# Nanobody mutants against a Bacillota cupin type-2 domain-containing protein

Target sequence: MIIVNADLVQSDNRPAVLLKTLFSEKDLDGGRAKFGVITIPPKTRVPLHGMGSHEEDEYSIVIKGSIIAGSNHQEYRMNVGDASLIPAGEEHWAYNDGDEECQIVWVLVKR

Starting nanobody, numbered sequentially along the chain: EVQLVESGGGVVQPGGSLRLSCVASRIILSMRIMAWYRQTPGNQRDWLATILRNGEGTYADSVKGRFTVSRDNAKNTVYLQMNSLRPEDTALYYCRDFVRPYWGQGTLVTVSS

All structures and binding effects here are computed, and only experiments could confirm them.

## 1. L52I/E56F/F98L

Q: What does L52I/E56F/F98L, spanning CDR2 and CDR3, do to the starting baseline?

A: Predicted binding is far weaker. In the baseline, Leu52 rests on target Ala16, Glu56 grazes target Leu48, and Phe98 lies against target Thr39, Pro41, Pro42 and Glu101. The mutant has no reliable pose. Losing that broad aromatic contact may matter, but no mutation is isolated.

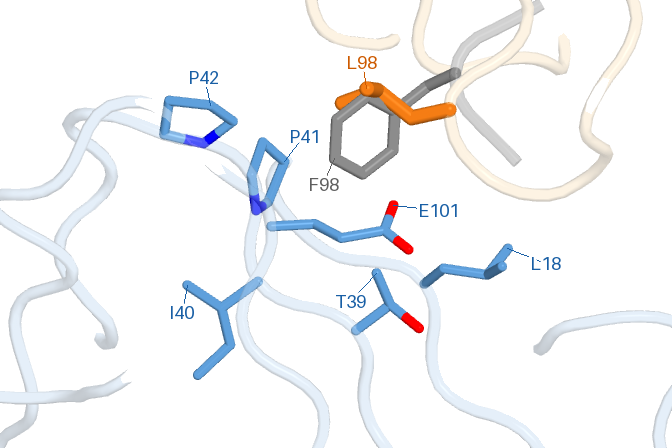
F98L near target Thr39, Pro41, Pro42 and Glu101, with the old side chain gray, the new one orange and target residues blue. Here and below, any dashes link polar atoms that lie close in one sampled model; the text follows the consensus of the predictions, so the two can differ.

## 2. V99N

Q: How does V99N in CDR3 fare?

A: It is predicted to bind far better and becomes the baseline. Val99 packed against target Leu18, whereas Asn99 hydrogen-bonds to target Ser11. A small amide probably suits this spot because it can pair with the nearby hydroxyl.

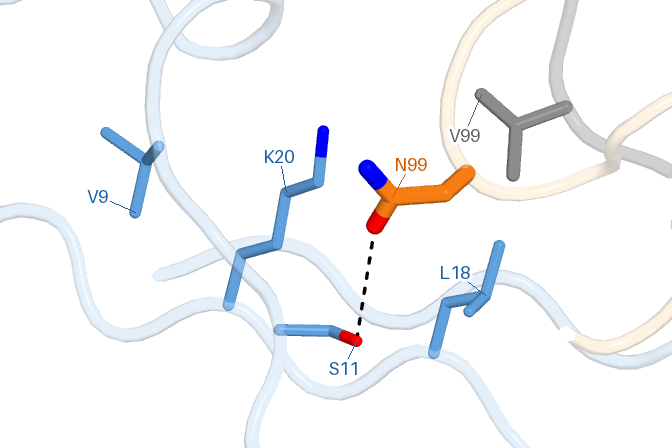
V99N near target Ser11 and Leu18.

## 3. R53T/G57T/T58N

Q: What follows from R53T/G57T/T58N in CDR2?

A: Computed binding is about unchanged, so the baseline stays. Arg53 hydrogen-bonded to target Ser11 and the backbone of Asp12, Arg14 and Val17. The shorter Thr53 keeps only the packing and backbone hydrogen bond with target Pro15.

Asn58 adds a hydrogen bond to the backbone of target Lys43, where Thr58 merely packed, perhaps offsetting the loss. Position 57 makes no lasting contact either way.

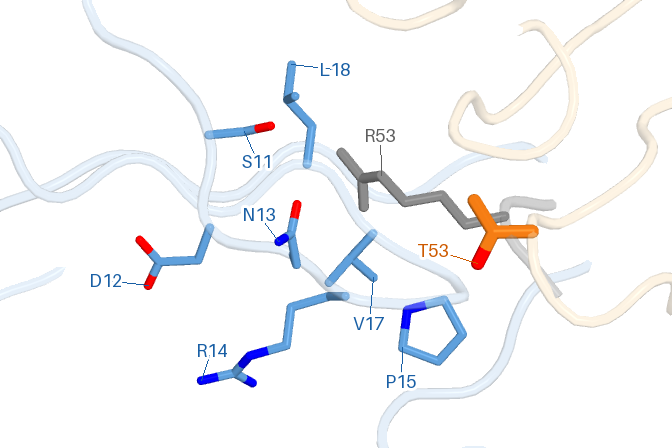
R53T beside target Ser11, Asp12, Arg14, Pro15 and Val17.

## 4. R53T/T58N/R100T

Q: What about R53T/T58N/R100T, which extends into CDR3?

A: The mutant is level with the baseline by the score and is not kept. Thr53 again gives up arginine's side-chain hydrogen bonds, while Asn58 bonds to target Thr44 as well as the Lys43 backbone. Thr100 loses only a faint contact with target Asp7.

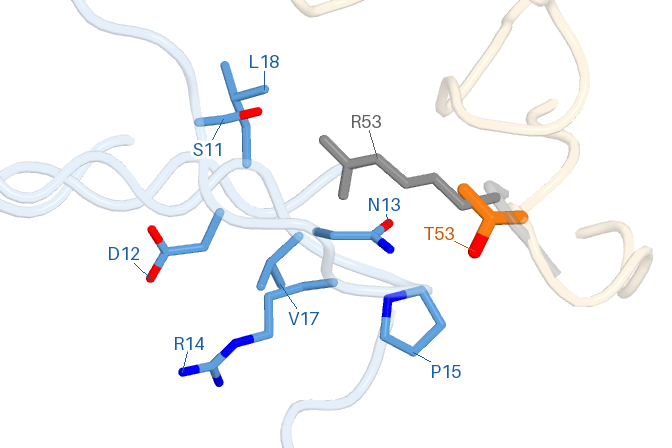
R53T near target Ser11, Arg14 and Pro15.

## 5. R53T

Q: What does R53T do alone?

A: Computed binding goes down, and the baseline stands. Thr53 still holds target Pro15, but arginine's wider hydrogen-bond network is gone, and binder Ile33 leaves target Leu18. This suggests that T58N, shared by the previous two mutants, compensates for a real cost.

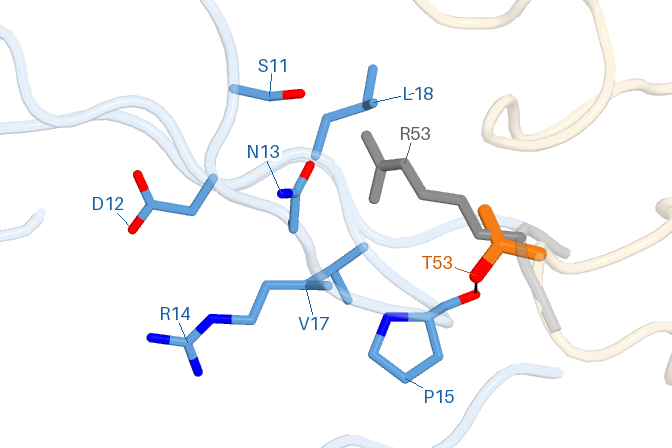
R53T alongside target Ser11 through Pro15.

## 6. R53T/T58N/P101N

Q: How does R53T/T58N/P101N, in CDR2 and CDR3, compare?

A: Predicted binding is stronger, and all three mutations enter the baseline. Thr53 retains only target Pro15, and Asn58 bonds to target Thr44 and the Lys43 backbone. Binder Ile33 shifts from target Leu18 to Pro15, while binder Asn54 and Phe98 leave target Pro15 and Pro42, respectively.

Binder position 101 has no lasting contact before or after. Removing proline might relax CDR3, but the contacts do not explain the gain.

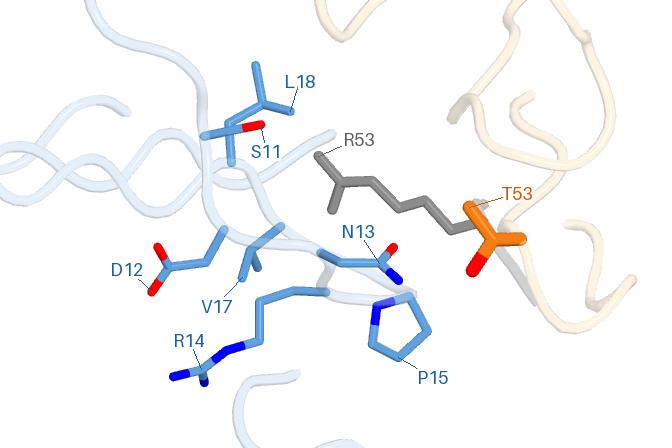
R53T with target Ser11, Pro15, Val17 and Leu18.

## 7. R100T

Q: What is the effect of R100T alone in CDR3?

A: Predicted binding hardly moves, and the baseline keeps Arg100. Neither side chain steadily touches the target, so the positive charge seems dispensable.

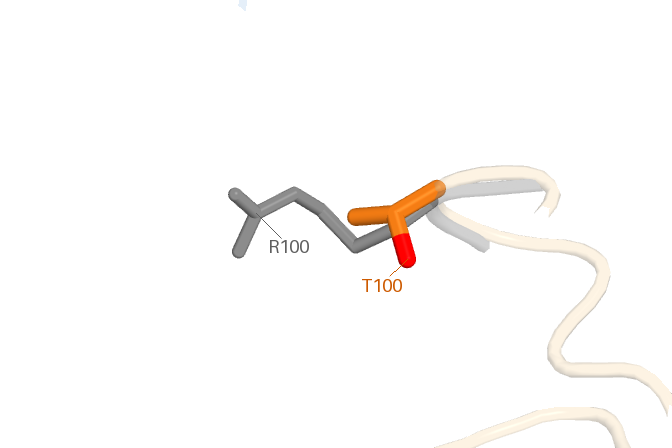
R100T, with no target residue close enough to draw.

## 8. N58E

Q: What happens with N58E in CDR2?

A: The mutant is predicted to bind far worse and is dropped. Asn58 bonded to target Thr44 and the Lys43 backbone, but Glu58 yields no dependable pose. A nearby lysine does not guarantee that an acid fits: glutamate is longer and cannot donate hydrogen bonds as an amide does.

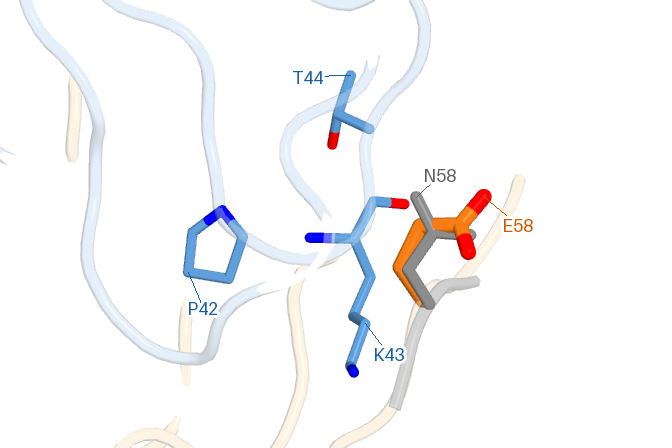
N58E near target Pro42, Lys43 and Thr44.

## 9. R96F

Q: How does R96F in CDR3 turn out?

A: Computed binding goes down sharply, so Arg96 stays. It forms a salt bridge with target Glu101, whereas Phe96 finds no steady partner. An uncharged ring cannot replace that charge pairing, which probably accounts for the drop.

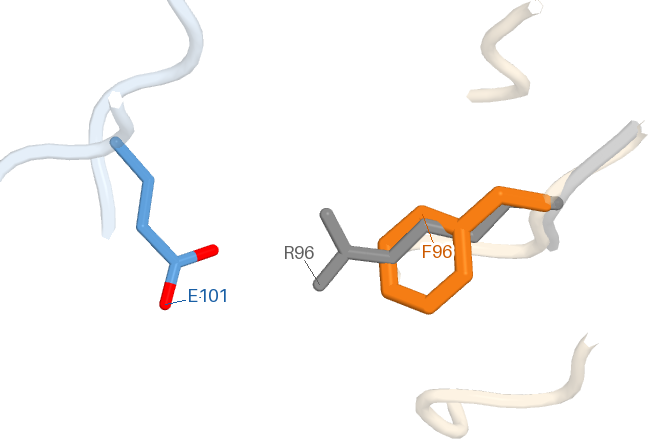
R96F beside target Glu101.

## 10. T53V/R96H

Q: What comes of T53V/R96H, in CDR2 and CDR3?

A: It is inferior by the score and is set aside. Val53 preserves threonine's packing and backbone bond with target Pro15. His96, shorter than arginine and mostly neutral, loses the salt bridge to target Glu101, making it the likelier cause.

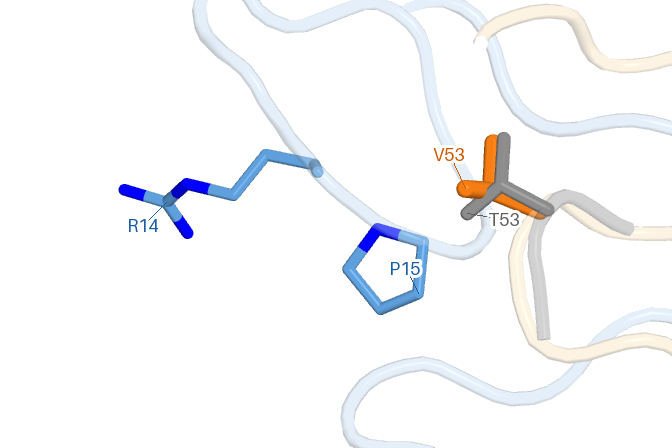
T53V near target Arg14 and Pro15.

## 11. N58S/Y59K/N99L

Q: Where does N58S/Y59K/N99L, in CDR2 and CDR3, stand?

A: Predicted binding is much weaker, leaving the baseline in place. Ser58 loses asparagine's hydrogen bonds and only skims target Pro42 and Lys43. Lys59 loses tyrosine's light touch on target Lys43. Leu99 packs on target Leu18, as Asn99 does in this baseline. Serine's short reach is a plausible cause, though untested alone.

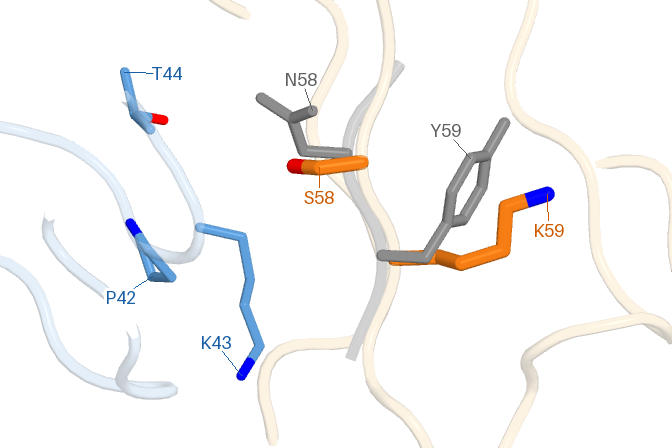
N58S and Y59K near target Pro42, Lys43 and Thr44.

## 12. T50S/L52F/Y59F

Q: What does T50S/L52F/Y59F do in CDR2?

A: It is predicted to bind about equally well and is not adopted. Phe52 extends leucine's contact with target Ala16 to Pro15 and Thr44. Ser50 and Phe59 brush target Pro41 and Lys43, respectively, as their predecessors did. Extra contact need not improve the prediction.

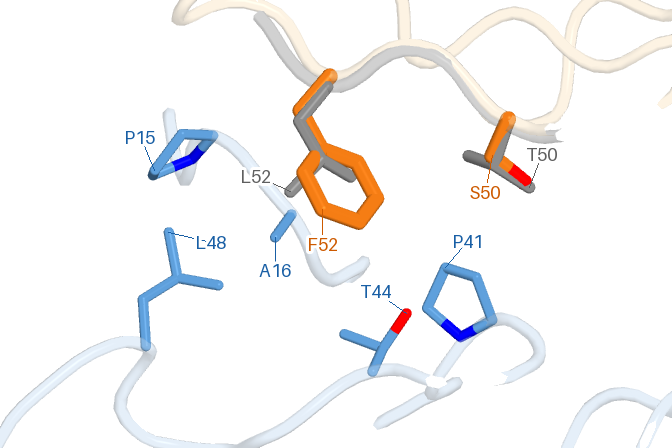
L52F and T50S near target Pro15, Ala16, Pro41 and Thr44.

## 13. L52P/N54H/N99Y

Q: How does L52P/N54H/N99Y, across CDR2 and CDR3, fare?

A: This mutant is predicted to bind worse, so the baseline holds. Pro52 keeps the contact with target Ala16, His54 packs on target Pro15, and Tyr99 moves from target Leu18 to Gln10 and Ser11. Binder Asn58 loses its bond to target Thr44. Proline may strain CDR2, or tyrosine may be too bulky; this mutant cannot separate the two.

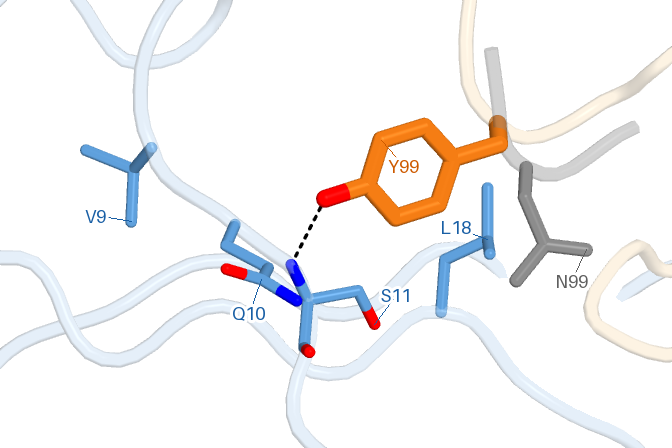
N99Y near target Gln10, Ser11 and Leu18.

## 14. T50M

Q: What results from T50M in CDR2?

A: It is far inferior by the score and is discarded. Thr50 only grazed target Pro41, while Met50 presses against Pro41 and Pro42. Since serine was tolerated in mutant 12, the longer side chain probably crowds a tight space.

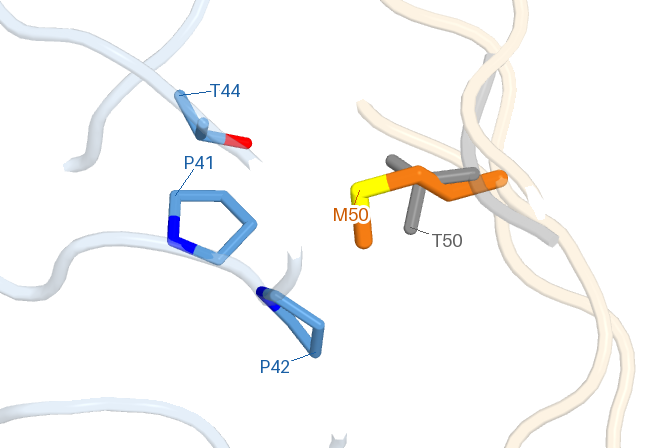
T50M beside target Pro41, Pro42 and Thr44.

## 15. N58Y/F98L

Q: What about N58Y/F98L, in CDR2 and CDR3?

A: Computed binding goes down steeply, and the baseline is retained. No trustworthy pose emerges. The mutations remove both the amide bonded to target Lys43 and Thr44 and the ring packed against target Leu18, Pro41 and Glu101. Either loss could be responsible.

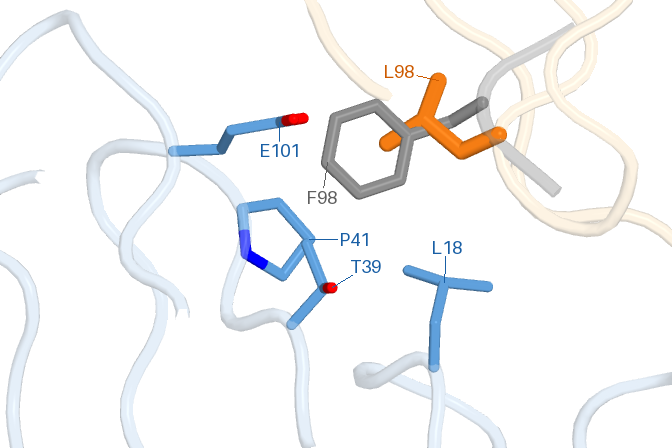
F98L near target Leu18, Thr39, Pro41 and Glu101.

## 16. R32H/G57T

Q: How does R32H/G57T, in CDR1 and CDR2, compare?

A: It is superior by the score and becomes the baseline. Neither position steadily contacts the target before or after. Binder Ile33 gains packing on target Pro41 and binder Asn54 on target Pro15, although Asn58 loses its bond to target Thr44. The effect may be indirect, through loop shape, and neither mutation can be credited alone.

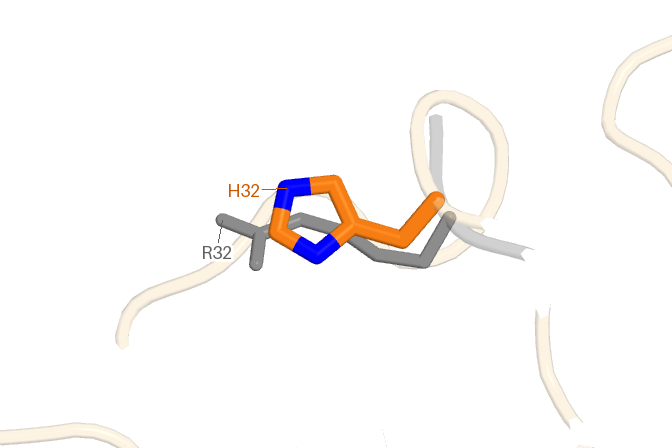
R32H, with no target residue near enough to show.

## 17. L29V/M31L

Q: What does L29V/M31L do in CDR1?

A: Predicted binding is essentially the same, and the baseline stays. Position 29 has no lasting contact either way, and Leu31 loses only methionine's faint touch on target Asn13. Both positions appear peripheral.

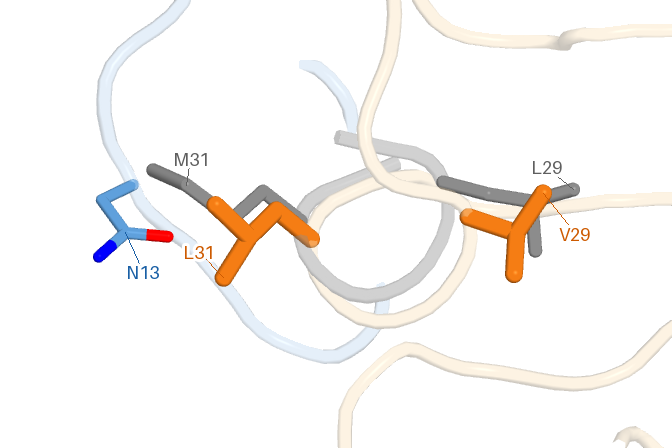
M31L and L29V with target Asn13.

## 18. M31L/R100T

Q: What follows from M31L/R100T, in CDR1 and CDR3?

A: Computed binding holds steady, and the mutant is not kept. Leu31 grazes target Asn13 as methionine did, and Thr100 drops a marginal contact with target Gln10. Neither original side chain seems to contribute much.

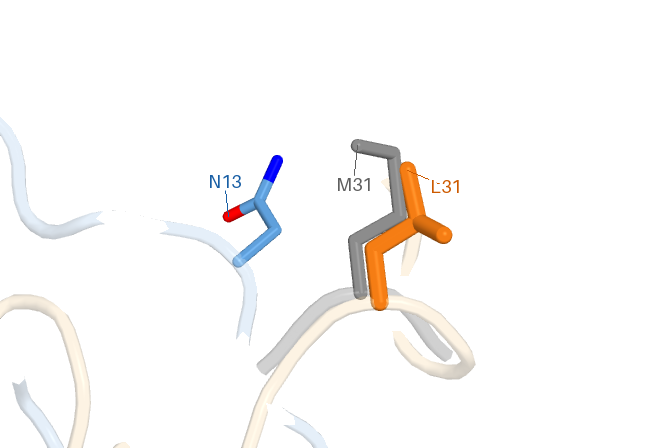
M31L near target Asn13.

## The best design

Mutant 16 is the best overall. It carries R32H/R53T/G57T/T58N/V99N/P101N and is predicted to bind far better than the starting nanobody.

Final sequence: EVQLVESGGGVVQPGGSLRLSCVASRIILSMHIMAWYRQTPGNQRDWLATILTNGETNYADSVKGRFTVSRDNAKNTVYLQMNSLRPEDTALYYCRDFNRNYWGQGTLVTVSS

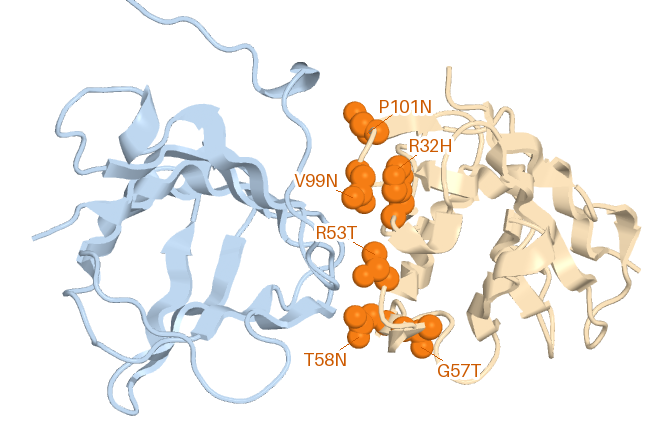
The final complex, with the target pale blue, the binder pale orange and side chains that differ from the start as orange spheres.

## What this target wants

The predictions favor hydrophobic packing on the target's proline-bearing loops. Binder Ile33 covers target Pro15, Ala16, Val17 and Pro41, and binder Leu52 meets Ala16. The binder's aromatic Phe98 lies against target Thr39, Pro41 and Glu101. Framework Trp47, never mutated, rests on target Pro42, Lys43 and Asp99.

Around that packing, they favor specific polar partners on the binder: Arg96 for target Glu101, Asn99 for target Ser11, and Asn58 for the target Lys43 backbone. Binder Thr53 and Asn54 sit against target Pro15, though threonine at 53 scores worse than arginine when introduced alone.

They disfavor a long side chain at binder position 50, glutamate at 58 and loss of the charge at 96. F98L and serine or tyrosine at 58 are also suspect, though seen only in combinations. Binder positions 29, 31 and 100 appear to tolerate the substitutions tried.